# Nanobody substitutions at a charged helical site on Cmr5

The site on the CRISPR type III-B/RAMP module-associated protein Cmr5 from Bacillota posed a problem of mixed chemistry. Its largely helical surface set valine, isoleucine and methionine among glutamates and lysines. A binder had to cover the nonpolar side chains while leaving their charged neighbours either in water or suitably paired. All structures and outcomes here were computed rather than measured, and real binding may differ.

Target sequence: MKITIEMSEVAYEIAKKVYSGKHTRTEGKIEINKITGMNEGSAQAFITIFLAMMNGEVYKRAFNNETNRLLFERIKRDFGNEYYIKALDAAQQHVYYYSTLDKGNLVGLQSIINEMRS

Starting nanobody (VHH): QVQLVESGGGLVQAGGSLRLSCAASRRASDFNYMAWFRQAPGKEREFVAKILNYIDYTTYGDSVKGRFTISRDNAEYLVYLQMDSLKPEDTAVYYCAARSRPGVDNGPEAYDYWGQGTQVTVSS

In silico complex, binder last:
């Protein structure tokens, strides 16, 4: 199933409950799947990426550009500038990681990061 | 059995406001979404608004965005539609609906349970 922006919007709200400790990662994964229809692998990846962004840590799975924009915008809205910078740092580390894999470059994500840091 | 009952419809002048209510026989949080749809004479049923009853996430149809607000009560047996800045083109039968199936699409075929509707008429 193609991941739409609305599926990602709902997944973000559930991932926040995982971050706050109201849900385990497994509970969050199941709930994202139940509500949005996002497959469990993608739901698990979404939670992992969100948590990495919140900690400024590299992540190794990729989502589409619309979802990346959403995550940065929503993290800024809900957690403020400190976490927004951490999320952009995590994404920059992901771009670097991906470039080492001989699969090409994440030009779209890099462009989003550059735009949002300006 | 799931029962949805709409109320609050009526006649209102353009620019006015109305608040619709939907009483559910089960808690709103027992569904993935609750929604409002509307149908004007000769037209297809149109998505108006929905609320994800778990986390207060809301979505609106383009024609009502900024004018209508969906919400629910604390007990989760009532869902509301606050309709402000009403226009004659808002005239329709308004339906409350609920879905338990996964997905985010706004088509009426995605909704499992429906109320009987309440008439809203906006005069010029």
């Amino acid at each position: 199933m193609k991941i739409t922006i609305e599926m990602s919007e709902v997944a973000y709200e559930i991932a926040k409950k995982v971050y706050s400790g109201k849900h385990t990662r497994t509970e969050g994964k199941i709930e994202i799947n139940k509500i949005t229809g996002m497959n469990e692998g993608s739901a698990q990846a979404f939670i992992t990426i969100f948590l990495a962004m919140m900690n400024g840590e590299v992540y190794k799975r990729a989502f589409n550009n619309e979802t990346n924009r959403l995550l940065f915008e929503r993290i800024k809205r809900d957690f403020g500038n400190e976490y927004y910078i951490k999320a952009l740092d995590a994404a920059q580390q992901h771009v670097y990681y991906y470039s080492t894999l001989d699969k090409g470059n994440l030009v779209g994500l890099q462009s989003i990061i550059n735009e949002m840091r300006s | 059995q799931v029962q949805l009952v709409e109320s609050g419809g009526g006649l209102v002048q353009a620019g006015g406001s109305l608040r619709l209510s939907c009483a559910a026989s089960r808690r709103a949080s027992d569904f993935n979404y609750m929604a409002w749809f509307r149908q004007a004479p000769g037209k297809e049923r149109e998505f108006v608004a929905k609320i994800l009853n778990y986390i207060d996430y809301t979505t609106y149809g383009d024609s009502v965005k900024g004018r209508f607000t969906i919400s629910r009560d604390n007990a989760e047996y009532l869902v509301y539609l606050q309709m402000d800045s009403l226009k004659p083109e808002d005239t329709a039968v308004y339906y409350c609906a609920a879905r338990s199936r996964p997905g985010v699409d706004n088509g009426p075929e995605a909704y499992d349970y429906w109320g009987q509707g309440t008439q809203v008429t906006v005069s010029s």

Numbering runs sequentially along each chain, without an antibody numbering scheme. The starting binder used all three of its binding loops: CDR1 met the target's K34 and I35, CDR2 spanned the helical face from E6 to K17 and reached H23, E31 and I35, and CDR3 lay against E6, M7 and K34 to T36. Each round altered the template, meaning the best design up to that point, and was judged against it.

## Round 1: P102S

The binder's P102, in CDR3, rested against the target's K34. Introduced into this binder, P102S was a predicted setback for binding. The serine hydrogen-bonded to the backbone of K34, and the binder's Y57 gained a hydrogen bond to the target's E9. These may not have repaid the loss of proline's packing and rigidity.

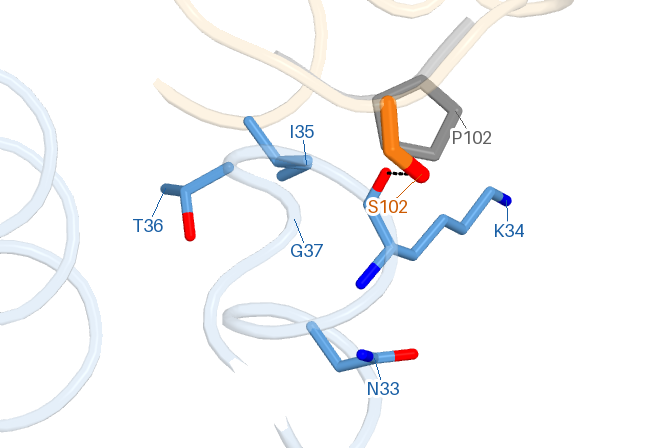
P102S beside target residues N33 to G37, with the old side chain in gray, the new one in orange and the target's residues in blue. In every panel, a dashed line is a polar contact in that particular model; the description keeps to bonds found in a majority of the models.

## Round 2: N32A+G103I

In CDR1, N32 hydrogen-bonded to the backbone of the target's K34 and touched I35, while G103 in CDR3 made a backbone-to-backbone hydrogen bond with I35. The variant's affinity was estimated to be far lower than the template's. No reliable bound structure emerged. Losing the asparagine amide or crowding the glycine position could each have been responsible.

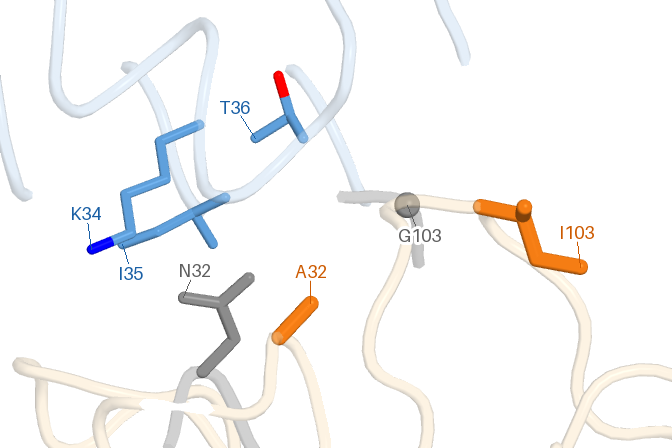
N32A+G103I near the target's K34, I35 and T36.

## Round 3: G103R

This round changed only G103, the backbone partner of the target's I35. Predicted affinity fell far below the template's, and the model could not place the binder with confidence. Glycine lets main chains approach closely and adopts angles that other residues resist, so arginine probably did not fit.

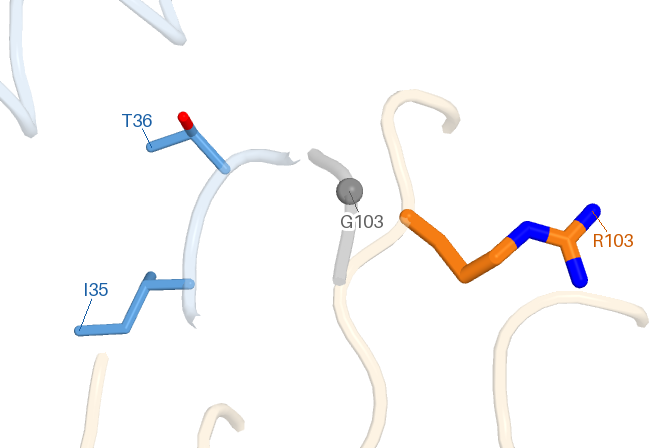
G103R laid onto the earlier design's pose, with the target's I35 and T36.

## Round 4: Y33N+L52M+V104H

In the binder, Y33 grazed the target's E6, V10 and I35, L52 in CDR2 lay against V10 and I35, and V104 sat on E6, M7 and T36. Relative to the template, the combination was predicted to strongly disfavor complex formation. Its binding geometry was uncertain. Placing polar asparagine and histidine near nonpolar surface may have been costly, though no single substitution could be blamed.

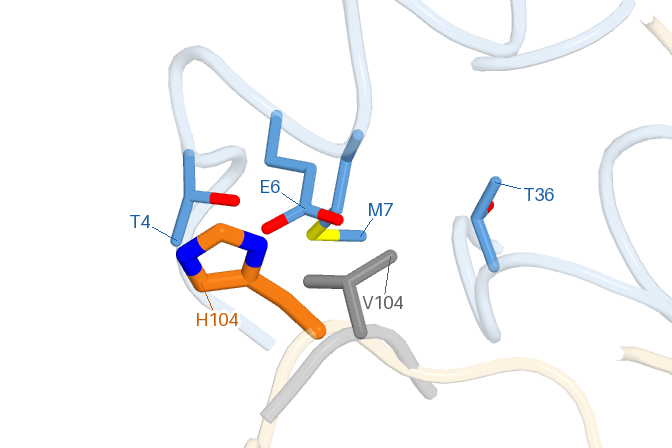
V104H overlaid on the earlier design's pose, near the target's T4, E6, M7 and T36.

## Round 5: L52N+Y54N+G103M

The binder's L52 covered the target's V10 and I35, and G103 paired with the I35 backbone. Y54, in CDR2, leaned on K17, H23 and E31 and hydrogen-bonded to H23. Against the target, this variant performed far worse than the template in the prediction, and no dependable complex was obtained. Replacing the glycine might have been enough, but the asparagines also removed nonpolar surface.

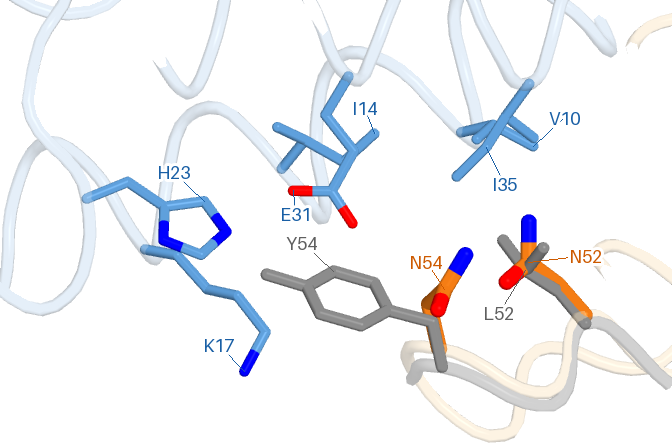
L52N+Y54N laid onto the earlier design's pose, among the target's V10, I14, K17, H23, E31 and I35.

## Round 6: G103Y

Tyrosine replaced the CDR3 glycine that bonded to the main chain of the target's I35. In this binder, G103Y was a large predicted setback, with no trustworthy bound arrangement. An aromatic ring had now fared like a flexible, charged chain, suggesting that the position lacked room for a large side chain of either kind.

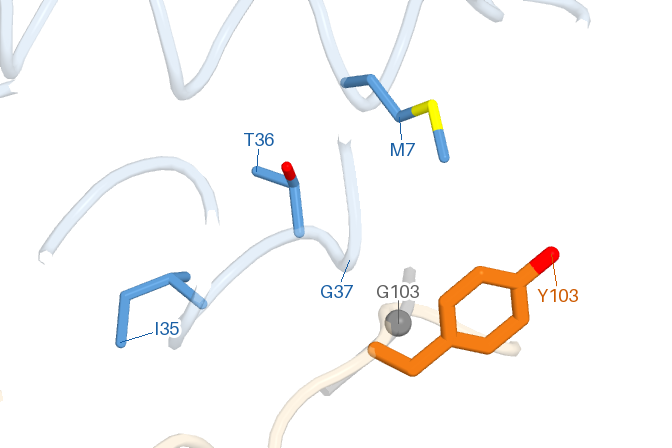
G103Y beside the target's M7, I35, T36 and G37.

## Round 7: Y33H+K50Q+Y57F

The binder's Y33 lightly touched the target's E6, V10 and I35. In CDR2, K50 formed a salt bridge with E6, and Y57 lay across E6, E9 and V10. The variant's affinity was estimated to be much lower than the template's, and its placement remained unresolved. Removing a positive charge and a hydroxyl beside the glutamates plausibly contributed, as might the smaller ring at position 33.

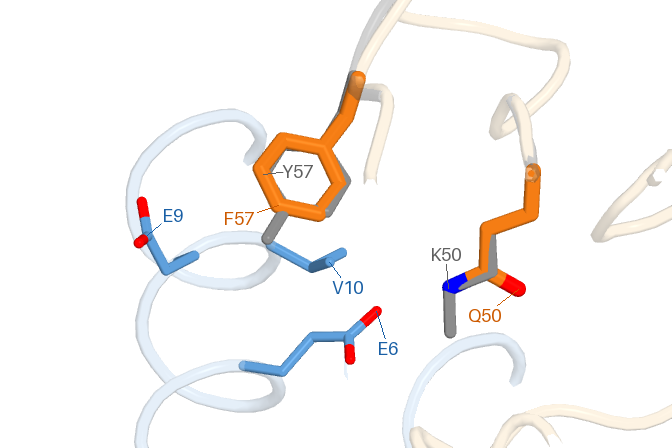
K50Q+Y57F overlaid on the earlier design's pose, with the target's E6, E9 and V10.

## Round 8: Y54V+P102S

The binder's Y54 contacted the target's K17, H23 and E31, and P102 rested on K34. Predicted affinity diminished versus the template. The modelled complex was too uncertain to yield contacts. P102S had already been unfavorable alone, so the effect of the valine remained unclear.

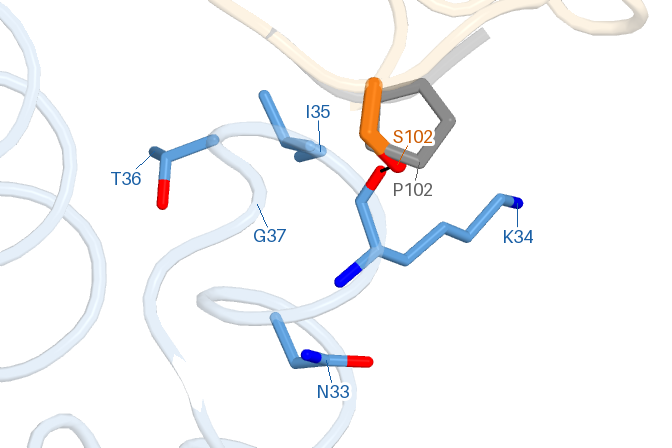
P102S next to the target's N33, K34, I35, T36 and G37.

## Round 9: Y33W

Y33 in CDR1 only brushed the target's E6, V10 and I35. Relative to the template, Y33W was predicted to favor complex formation, and the variant became the new template.

The tryptophan settled against V10 and I35, while the binder's L52 lost contact with V10 and Y57 stopped packing against E6. The larger indole ring probably filled space that tyrosine had left open, burying the target's nonpolar side chains more fully.

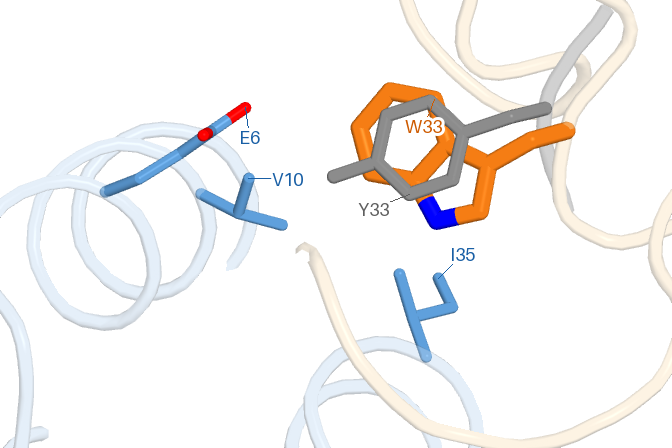
Y33W with the target's E6, V10 and I35.

## Round 10: Y54T+T59G

In the new template, the binder's Y54 lay against the target's I35, and T59 in CDR2 skimmed E6. Against the target, the variant was computed to perform better than the template, and both substitutions were carried forward.

T54 hydrogen-bonded to the target's E31, G59 made no lasting contact, and the binder's Y57 gained a hydrogen bond to E6. A short hydroxyl side chain may have suited the E31 carboxylate, although this round could not separate the two contributions.

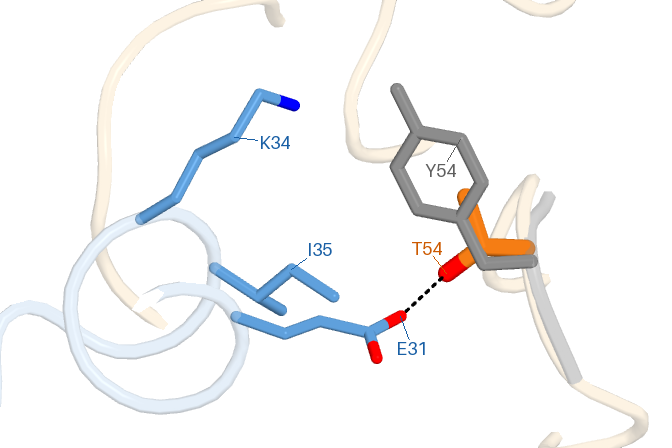
Y54T near the target's E31, K34 and I35.

## Round 11: L52A+I55V+P102S

In the binder, L52 contacted the target's I35, I55 in CDR2 lay on E13 and K17, and P102 rested on K34. Introduced together, these substitutions were a predicted improvement for binding, and all three entered the template.

A52 only grazed I35, V55 packed against E13 and I14, and S102 stayed against K34. Elsewhere in the binder, W33 gained a hydrogen bond to the I35 backbone, N32 packed against K34, and Y57 regained its packing on E6. Smaller side chains may have let the loops seat more closely. P102S had been unfavorable in the starting design, so either its effect depended on context or its companions outweighed it.

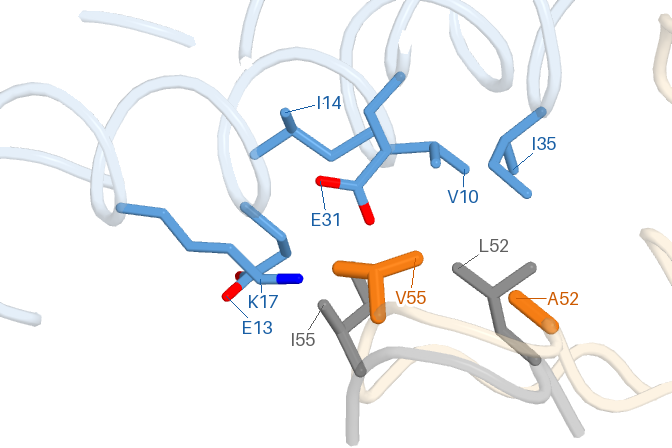
L52A+I55V among the target's V10, E13, I14, K17, E31 and I35.

## Round 12: Y57L

The binder's Y57 hydrogen-bonded to the target's E6 and lay across E6, E9 and V10. The Y57L variant's affinity was estimated to be far lower than the template's. Leucine kept E9 and V10 but lost E6 altogether, and the binder's W33 lost its bond to the I35 backbone. The position appeared to need tyrosine's combination of a broad ring and a hydroxyl that could reach the carboxylate.

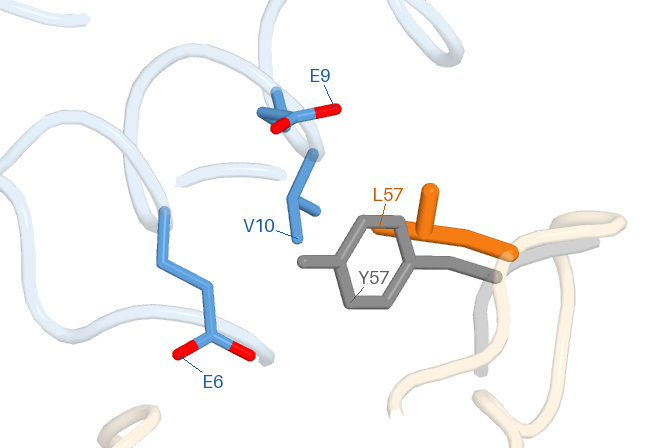
Y57L beside the target's E6, E9 and V10.

## Round 13: N106T

N106, in CDR3, had no persistent contact with the target. With N106T, predicted affinity was retained, and the template was left unchanged. Threonine likewise stayed clear of the target, which probably explained the tolerance. The binder's Y57 gained a hydrogen bond to the target's E9 without evident benefit.

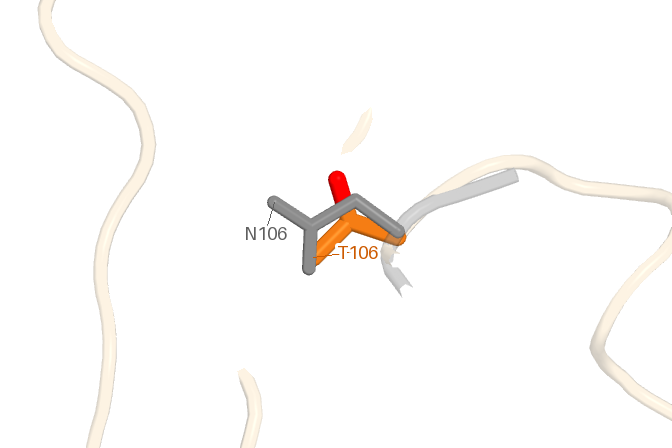
N106T, with no target residue close enough to be drawn.

## Round 14: D105G

The binder's neighbouring D105 also lacked a stable target contact. Relative to the template, D105G was predicted to leave complex formation essentially unaffected, and it was not kept. Glycine made no lasting contact either, and the bond from Y57 to the target's E9 appeared again. The aspartate's charge seemed to matter little here.

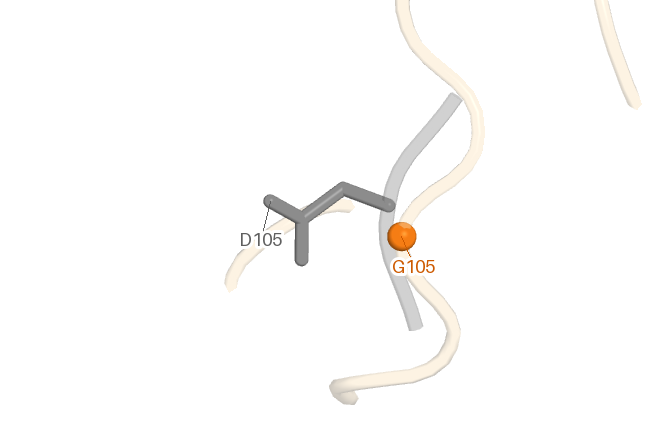
D105G, with no target residue near enough to show.

## Round 15: N32I+Y57K+S102R

The binder's N32 bonded to the backbone of the target's K34 and packed against K34 and I35. Y57 bonded to E6 while covering E6, E9 and V10, and S102 touched K34. Against the target, this variant was modelled to perform far worse than the template.

I32 kept the packing but lost the hydrogen bond. K57 formed a salt bridge with E9 and still touched V10, but gave up E6. R102 bonded to the target's N33 and lay along N33, K34 and G37, while the binder's V55 shifted from E13 to I35. The new polar contacts, probably exposed to water, apparently could not replace those lost. The loss of E6 echoed Y57L, but the cause was not isolated.

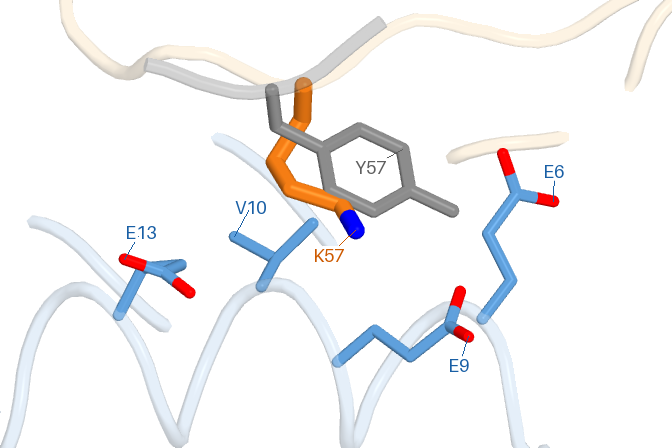
Y57K with the target's E6, E9, V10 and E13.

## Round 16: A52T+T54Y+G59T

The binder's A52 brushed the target's I35, and G59 had no steady partner. T54 hydrogen-bonded to E31 and, through its backbone, to K17. Introduced into this binder, the combination was a predicted setback.

T52 touched I35 only faintly, and T59 grazed E6. Y54 kept the K17 bond but traded the E31 bond for packing on I35, which the binder's N32 stopped contacting. Two of these substitutions reversed round 10, so the result was consistent with a role for the E31 bond.

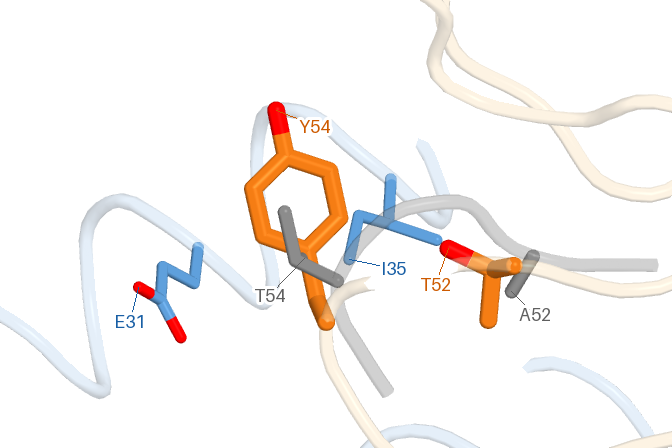
A52T+T54Y near the target's E31 and I35.

## Round 17: T54L

Here only T54 changed, the binder residue that bonded to the target's E31 and K17. The T54L variant's affinity was estimated to be lower than the template's. The backbone bond to K17 survived, but leucine could not hydrogen-bond to E31. This single substitution supported the inference that a short hydroxyl side chain suited the position.

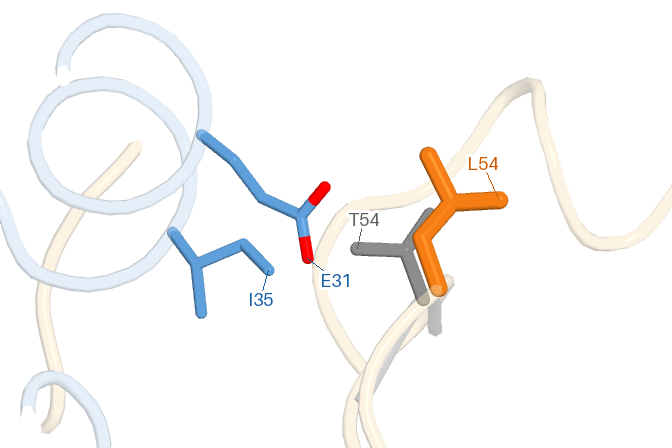
T54L beside the target's E31 and I35.

## Round 18: W33Y+G103Y

The binder's W33 covered the target's V10 and I35 and bonded to the I35 backbone, while G103 lightly touched the stretch from K34 to G37. Predicted affinity dropped far below the template's, and no credible bound structure was found. The variant undid the favorable Y33W and repeated the unfavorable G103Y, so both probably contributed.

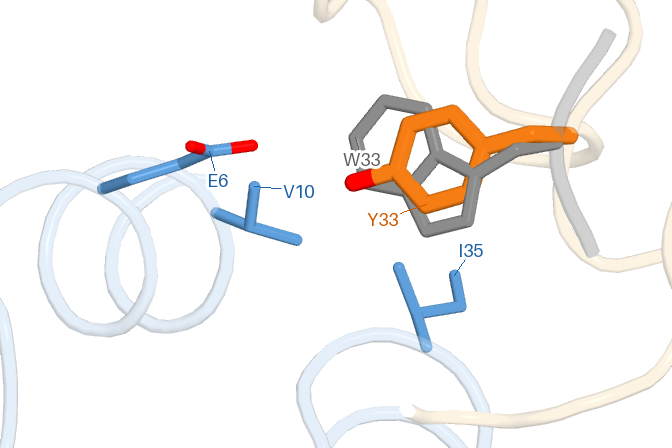
W33Y with the target's E6, V10 and I35.

## The resulting design

The best design overall came from round 11 and carried Y33W+L52A+Y54T+I55V+T59G+P102S. Its predicted binding was far better than that of the starting nanobody, and its interface was modelled with confidence.

Final sequence: QVQLVESGGGLVQAGGSLRLSCAASRRASDFNWMAWFRQAPGKEREFVAKIANTVDYTGYGDSVKGRFTISRDNAEYLVYLQMDSLKPEDTAVYYCAARSRSGVDNGPEAYDYWGQGTQVTVSS

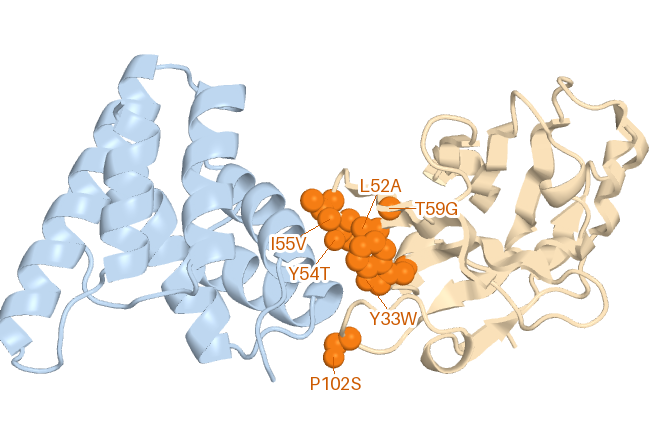
The whole final complex, with the target in pale blue, the binder in pale orange and the side chains that differ from the start as orange spheres.

## What the predictions favored at this site

The predictions favored a nonpolar centre with well-placed hydrogen bonds around it. The clearest preferences in the binder were tryptophan at 33, over the target's V10 and I35; tyrosine at 57, across E6, E9 and V10; threonine at 54, paired with E31; and glycine at 103, close to the I35 main chain.

The binder's N32 amide at the K34 backbone, the K50 charge at E6, and the compact V55 and V104 on I14 and M7 respectively also carried the interface, though none was tested alone. A52, G59 and S102 were favored only in combinations, and positions 105 and 106 tolerated the substitutions tried.

The predictions argued against large side chains at 103, losing the tyrosine at 57, and swapping the threonine at 54 for leucine. Added polar contacts did not by themselves improve predicted binding, so the preferred designs kept the nonpolar patch covered and the target's E6 and E31 paired.